# Substitutions in an antibody Fv designed against ZapA

The target was the bacterial cell division protein ZapA: MKTANQPAYEVDVQILDEEYRIASDLGAEVTKEVVDCVDAKMREITARLPRLPRVKVAVLAAMELAAEVVQVRKEREELLQQAYENISKLNELVEQRSTLLPLTSNWMNNRDPRHSF

The starting Fv, numbered sequentially along each chain, was: VH: QVQLQESGPGLVAPSQSLSITCTVSGFFIRFFIVNWVRQPPGKGLEWLGMIFPSSSAAYNSALKSRLSISKDNSKSQVFLKMNSLHTDDTARYYCARWTSSSFGYWGQGTTVTVSS VL: DIVLTQSPASLSASVGETVTITCRASGNVGTSLAWYQQKQGKSPQLLVYYASKLADGVPSRFSGSGSGTQYSLKINSLQPDDFGSYYCQHTSVPYTFGGGTKLEIK

In silico complex, binder last:
Amino acid sequence: MKTANQPAYEVDVQILDEEYRIASDLGAEVTKEVVDCVDAKMREITARLPRLPRVKVAVLAAMELAAEVVQVRKEREELLQQAYENISKLNELVEQRSTLLPLTSNWMNNRDPRHSF
Amino acid sequence: QVQLQESGPGLVAPSQSLSITCTVSGFFIRFFIVNWVRQPPGKGLEWLGMIFPSSSAAYNSALKSRLSISKDNSKSQVFLKMNSLHTDDTARYYCARWTSSSFGYWGQGTTVTVSS
Amino acid sequence: DIVLTQSPASLSASVGETVTITCRASGNVGTSLAWYQQKQGKSPQLLVYYASKLADGVPSRFSGSGSGTQYSLKINSLQPDDFGSYYCQHTSVPYTFGGGTKLEIK
């Protein structure tokens, strides 16, 4: 969900064992999570390609994280579609149950409760 | 809040396999590195291995032939499997999240006893 | 693989004293060294990272120092809560830990 931008502040962070001074308006906890995420990706690339210069490690990390963003957006769209379909199915089941209860219980002690929508 | 919790079998016979699950909350394991560490009773800490965001893994070289680390991003779970158990594998097993400089978040650990 | 040798293996001290625990590496580890505290029955907790930086919430009476192959954790004015085990760790693969130092009340 969107958050209001906070005032930017400078913070010292460590990525791949080097210190960087960055400006952030995300708050301390979110900033730490972002830093840890970038660091994890860069360490993975360095383990896979140990002779790759740091600049290229950073570019490749940016590309791989961007690919994850694309994939997460796609997965989010699929989940929203599924949720809409599930809600539609539940509404049908609720309506079917309301109709069946008053129509199928004429030999029991049946008092058809008033249905509300 | 970042939390990690290990769940394991408790008691296992020698020569069998150990399976431990680390269930996490407060972060998505598809973006972070998770490590496994063990501690035999009364002894020090031993790093076992780790799993990267891509699901590739690296292992302690002395134990590599017996270890397998995997994960399920959708369940927020990381798995440790160790084959061909010895009584020396009796230990408390921890999962921990790498935090760019160190193991900053640890689970409570689960004790596994290997005994005939 | 880097081997970390901690000394002493155990140490007795009184509340209010200052103690120093050492960690010697078999090769240069630079600033890739962390210190953890482990109280009995609990998980390790981070104290120091990058050899000398205090983790959030750690009292300033703790300090880490060293470079290359020799590192120290100093605890000034020991408090009752400081007794337990301390471990150094090389924070690069294969993430080797030192053998530990048990700090006991005298």

All structures and outcomes described here were model predictions, and none was measured experimentally.

1. The starting design served as the template, the best design so far. Against it, G to V at VH position 26, I to V at VH position 33 and Y to E at VL position 49 were predicted to give a far poorer binder. VH I33 had packed against ZapA A40 and R43, whereas the other two residues only grazed the target. The variant could not be placed reliably, and no single substitution could be blamed.

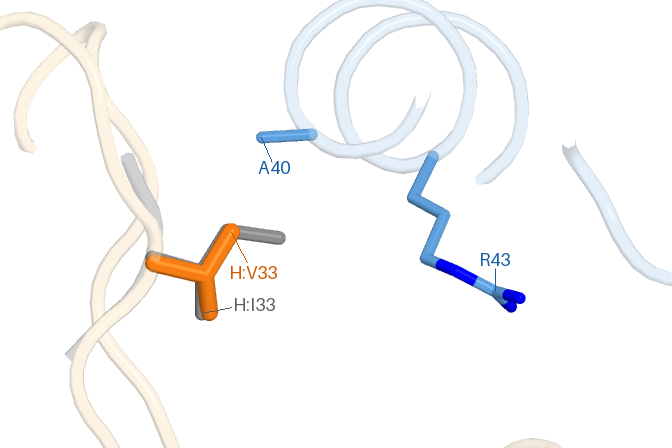
VH I33V beside ZapA A40 and R43, with the old side chain gray, the new one orange and target residues blue. Dashes in these pictures mark polar contacts in a single prediction; the text goes by what most predictions agree on, which may be fewer bonds.

2. The variant with F to L at VH position 52 was a much worse predicted binder than the template. The ring had rested on ZapA E44 and A47, and no dependable complex emerged without it. Since leucine is also hydrophobic, the ring's size or flatness probably mattered.

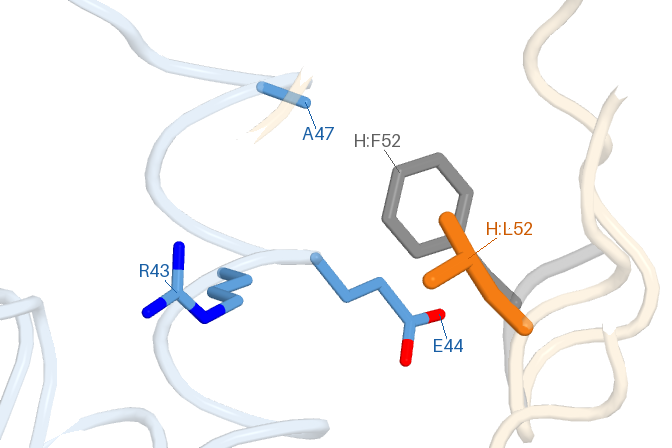
VH F52L with ZapA R43, E44 and A47.

3. Changing R to D at VH position 30 rendered the modelled binding far weaker. The arginine had formed salt bridges with ZapA E68 and E75. Aspartate would be expected to repel both, and the variant's position on the target was uncertain.

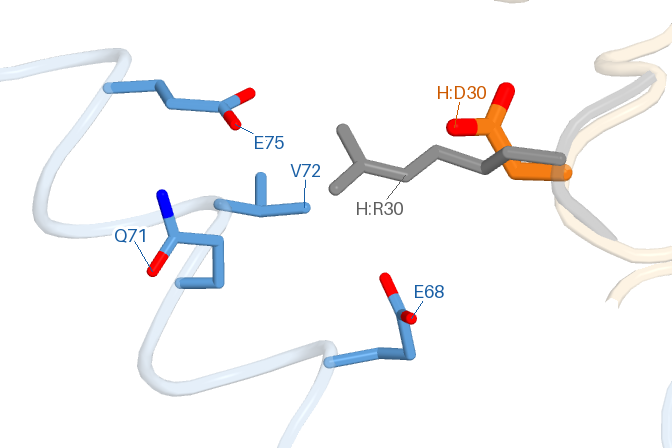
VH R30D laid onto the template pose, near ZapA E68 and E75.

4. This variant combined P to R at VH position 53, Y to E at VL position 49 and Y to W at VL position 50. Predicted binding suffered severely. VH P53 had lain against ZapA A40, and VL Y50 against ZapA Q14. A long arginine may have crowded the helix, but no reliable pose was available to separate the effects.

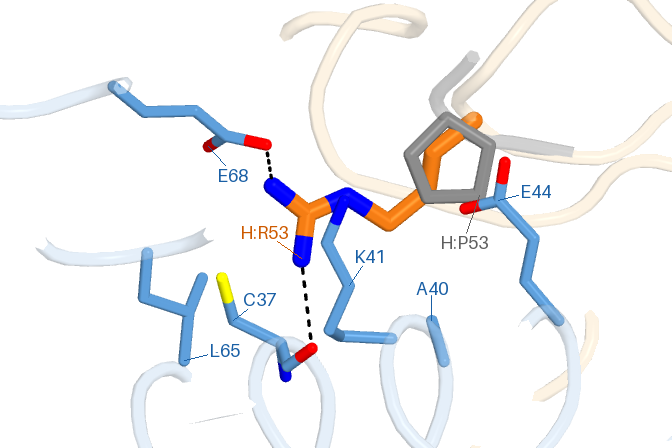
VH P53R with ZapA A40, K41, E44 and neighbouring residues.

5. With F to D at VH position 52, predicted affinity was far lower than the template's, and no clear binding mode remained. Aspartate presumably gave up the ring's packing while bringing a negative charge near ZapA E44.

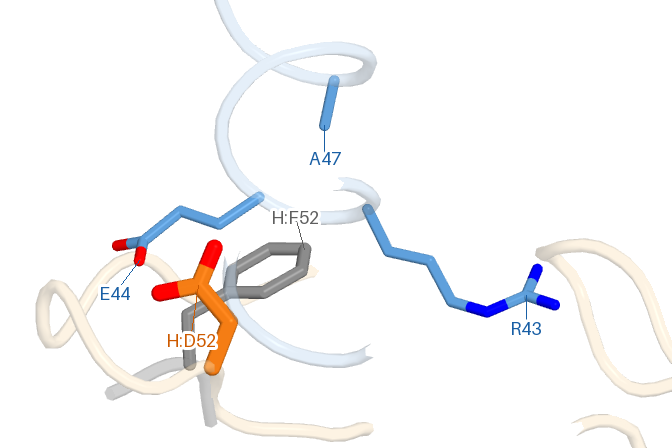
VH F52D laid onto the template pose, near ZapA R43, E44 and A47.

6. Placed in the template, F to W at VH position 31, W to A at VH position 98 and Y to F at VL position 49 shifted computed binding very unfavorably. VH F31 had contacted ZapA C37 and E68, while VH W98 had hydrogen-bonded to ZapA D39 and leaned on R43. Enlarging one ring or removing the other could explain the lack of a credible pose.

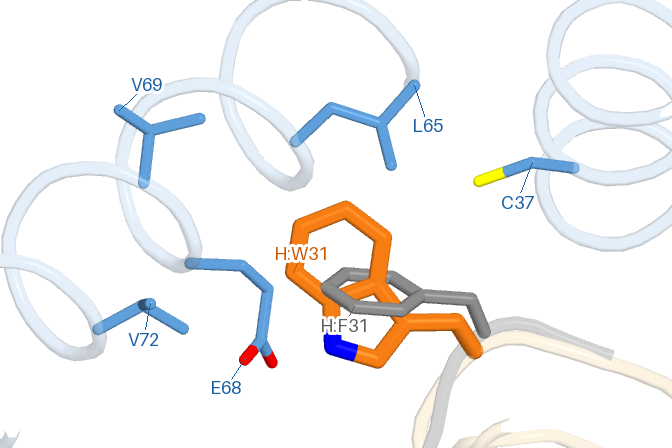
VH F31W with ZapA C37, L65, E68, V69 and V72.

7. Against the template, F to W at VH position 32 was predicted to leave a far poorer binder. Phenylalanine had fitted against ZapA D36 and C37. The larger indole may not have had room, although the complex was too uncertain to show a clash.

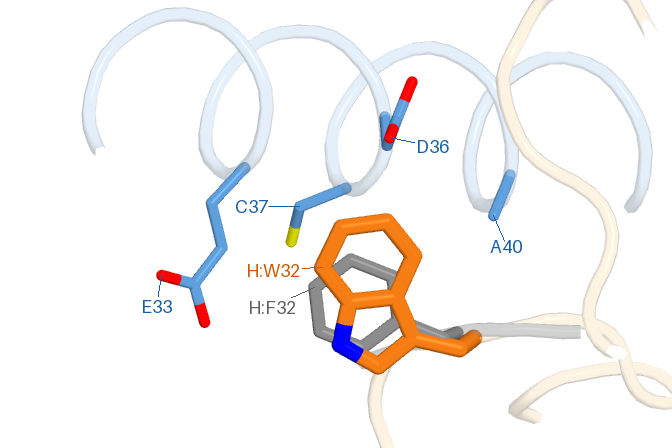
VH F32W with ZapA E33, D36, C37 and A40.

8. The variant with R to H at VH position 30, I to G at VH position 33 and Y to D at VL position 50 was a much worse predicted binder. It found no settled pose. Plausible losses included the salt bridges to ZapA E68 and E75 and the packing against ZapA A40, R43 and Q14.

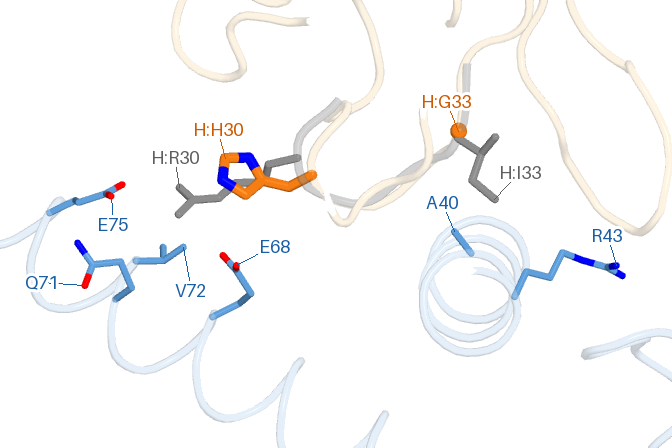
VH R30H and I33G laid onto the template pose, near ZapA A40, R43, E68 and E75.

9. Together, F to N at VH position 52, S to N at VL position 32 and K to H at VL position 53 rendered predicted binding far weaker. The variant, which could not be positioned with confidence, lacked both the VH ring and the VL lysine that had paired with ZapA E19. VL S32 had only brushed ZapA D17.

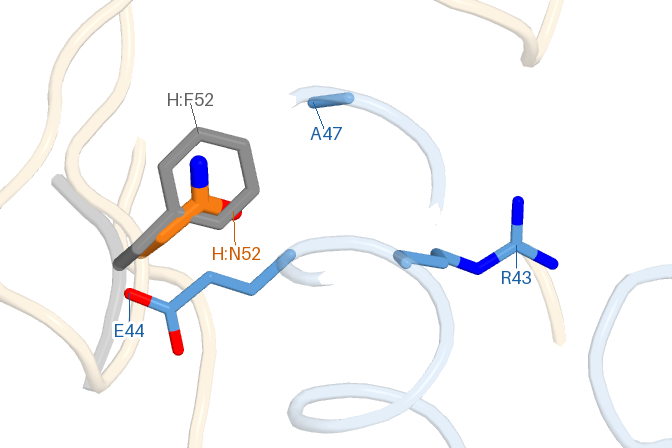
VH F52N laid onto the template pose, near ZapA R43, E44 and A47.

10. The next substitution was S to A at VH position 54. It helped predicted binding, and this variant became the template. The side-chain hydrogen bond to ZapA E44 disappeared, the backbone one persisted, and VH F52 gained packing against ZapA R43. The hydroxyl thus appeared dispensable, and alanine may have let the loop settle better on the helix.

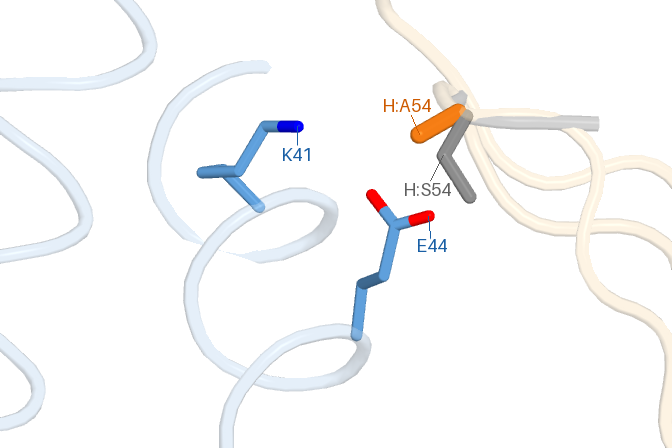
VH S54A with ZapA K41 and E44.

11. With F to Y at VH position 32, S to T at VH position 101 and Y to H at VL position 50, predicted affinity was similar, and the template was kept. VH Y32 added a hydrogen bond to the ZapA E33 backbone, and VH T101 reached ZapA Q14. VL H50 hydrogen-bonded to that glutamine but lost the tyrosine's contacts with ZapA D17, so gains and losses may have cancelled.

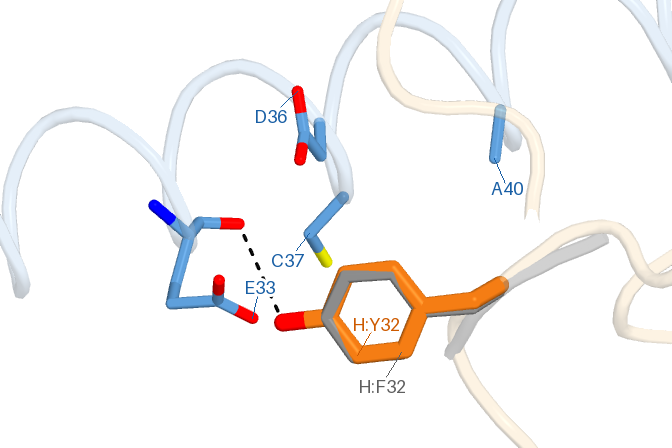
VH F32Y with ZapA E33, D36, C37 and A40.

12. Placed in the template, R to A at VH position 30 shifted computed binding sharply downward, leaving no trustworthy pose. Alanine introduces no repulsive charge, which suggested that the salt bridges to ZapA E68 and E75 were themselves important.

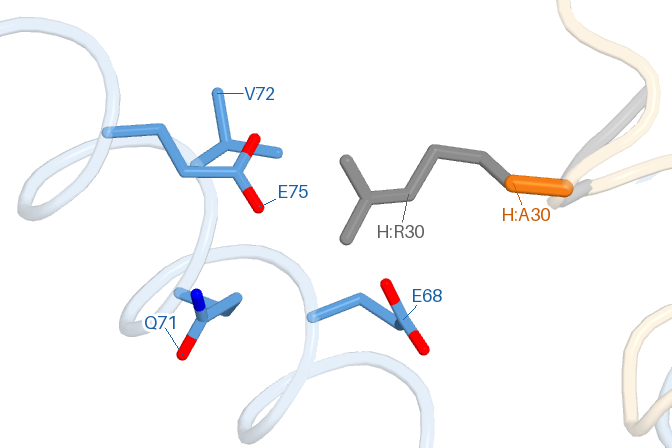
VH R30A laid onto the template pose, near ZapA E68 and E75.

13. Against the template, R to S at VH position 30, I to V at VH position 33 and Y to K at VL position 50 were predicted to give a far poorer binder. Its placement was unresolved. Losing the arginine may have sufficed, although the tyrosine that engaged ZapA Q14 and D17 was also gone.

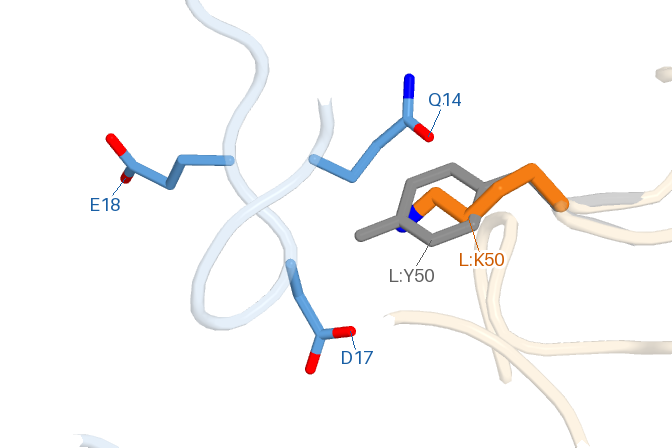
VL Y50K with ZapA Q14, D17 and E18.

14. The variant with only F to Y at VH position 32 was about as good a predicted binder as the template and was not carried forward. The ring still lay against ZapA D36 and C37. Its new hydrogen bond to the ZapA E33 backbone brought no evident benefit, perhaps because it merely replaced bonds to water.

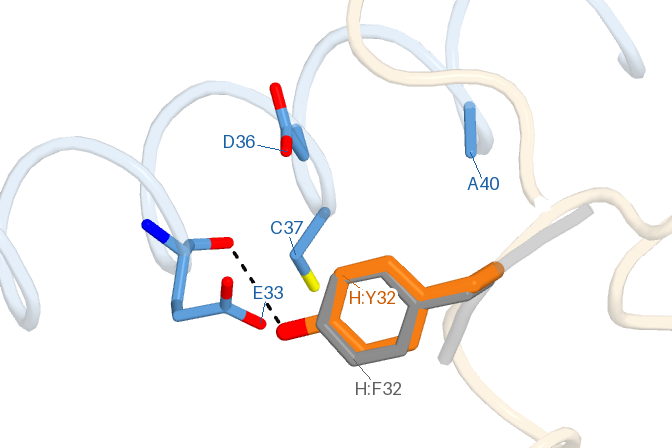
VH F32Y alone, with ZapA E33, D36, C37 and A40.

15. Changing A to R at VH position 58 rendered the modelled binding far weaker, with no reliable complex. The alanine had made no consistent contact with ZapA, so the contacts did not explain this result.

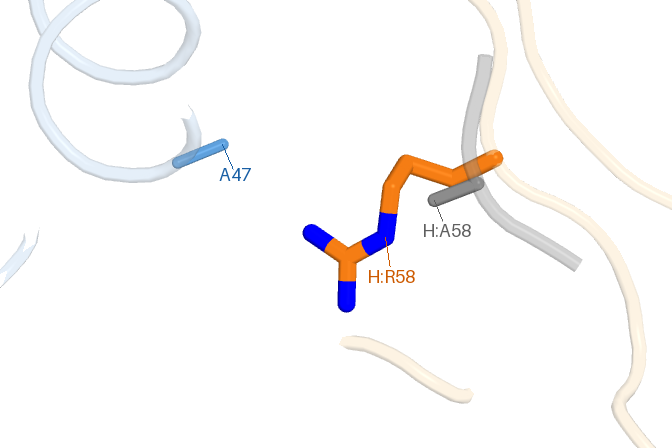
VH A58R with ZapA A47.

16. Another substitution was W to R at VH position 98. It hurt predicted binding badly and left the pose uncertain. Although arginine could in principle pair with ZapA D39, it replaced an aromatic surface against ZapA R43 with a like charge, probably an unfavorable exchange.

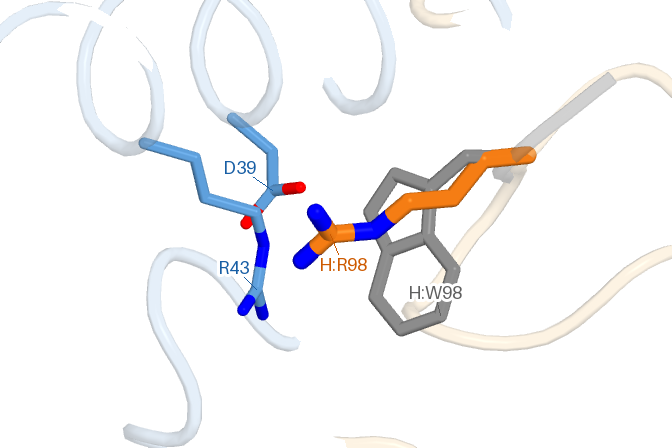
VH W98R laid onto the template pose, near ZapA D39 and R43.

17. With F to N at VH position 32, F to Y at VH position 52 and S to L at VL position 32, predicted affinity was higher, and this variant became the template. VH Y52 preserved the ring's contacts with ZapA R43, E44 and A47, and VL L32 packed against ZapA D17, which serine had hardly reached. VH N32 only skimmed the helix, and VH R97 lost its salt bridge to ZapA E33. These losses were apparently outweighed, but no substitution could be credited individually.

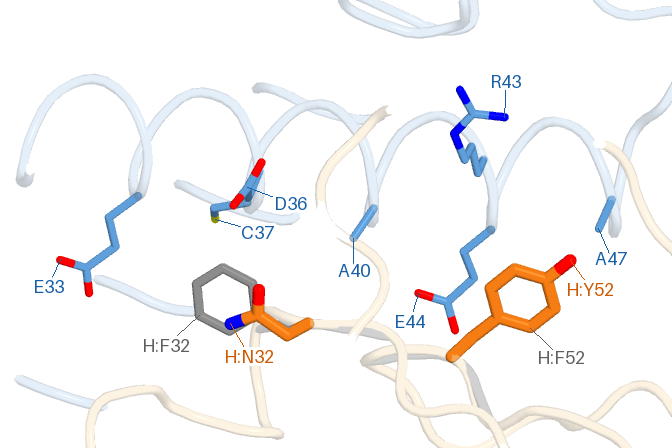
VH F52Y and F32N with ZapA D36, A40, R43, E44, A47 and neighbouring residues.

18. Placed in the template, F to M at VH position 31, S to Y at VH position 56 and R to Y at VH position 97 shifted predicted binding very unfavorably. VH M31 still touched ZapA C37 but no longer L65 or E68, and VH Y97 forfeited the salt bridge to ZapA D36. VH Y56 gained packing against ZapA E44, A47 and R48, and VH S100 a backbone hydrogen bond to ZapA D36, but these apparently did not compensate.

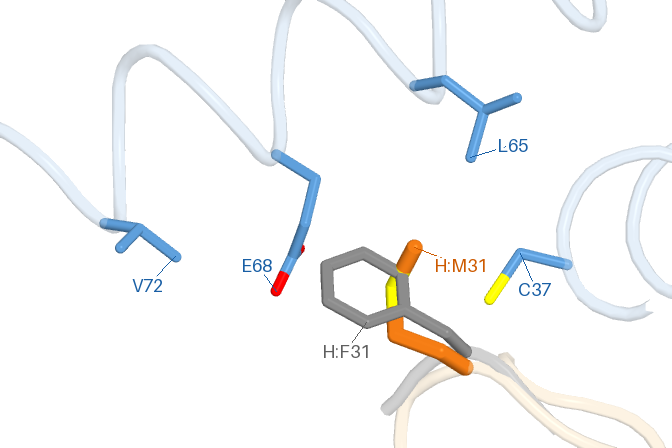
VH F31M with ZapA C37, L65, E68 and V72.

The best design overall was variant 17: VH: QVQLQESGPGLVAPSQSLSITCTVSGFFIRFNIVNWVRQPPGKGLEWLGMIYPASSAAYNSALKSRLSISKDNSKSQVFLKMNSLHTDDTARYYCARWTSSSFGYWGQGTTVTVSS VL: DIVLTQSPASLSASVGETVTITCRASGNVGTLLAWYQQKQGKSPQLLVYYASKLADGVPSRFSGSGSGTQYSLKINSLQPDDFGSYYCQHTSVPYTFGGGTKLEIK

It carried F to N at VH position 32, F to Y at VH position 52, S to A at VH position 54 and S to L at VL position 32. It was predicted to bind far better than the starting design, with moderate confidence in the modelled interface.

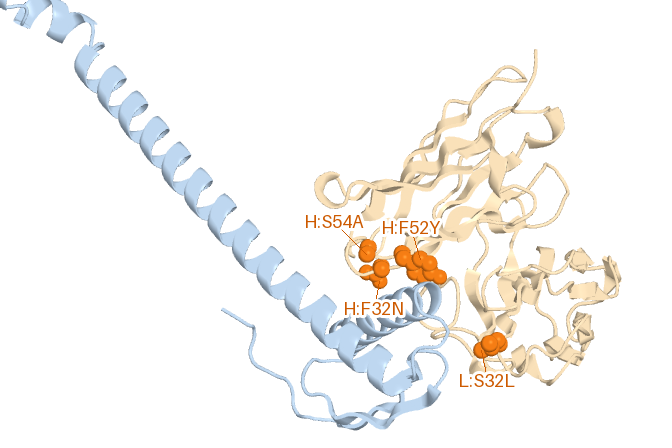
The final complex, with ZapA pale blue, the Fv pale orange and side chains differing from the start as orange spheres.

Overall, the predictions favored a binder that met ZapA's acidic residues with positive charges and covered its helical surface with rings. The best-supported requirements were arginine at VH position 30, facing ZapA E68 and E75; phenylalanine or tyrosine at VH position 52, against ZapA R43, E44 and A47; and tryptophan at VH position 98, beside ZapA D39 and R43. Alanine was preferred to serine at VH position 54, where the backbone bonded to ZapA E44.

The favored design also kept hydrophobic packing from VH F31, I33 and P53, and salt bridges from VH R97 to ZapA D36 and from VL K53 to ZapA E19. VL Y50 and L32 covered ZapA D17. These positions were changed only in combination, so their individual importance remained less certain.

The predictions disfavored removing the charge at VH position 30, replacing the rings at VH positions 52 and 98 with non-aromatic side chains, and placing tryptophan at VH position 32 or arginine at VH position 58. Added contacts did not by themselves ensure better predicted binding, particularly when existing salt bridges or packing were given up.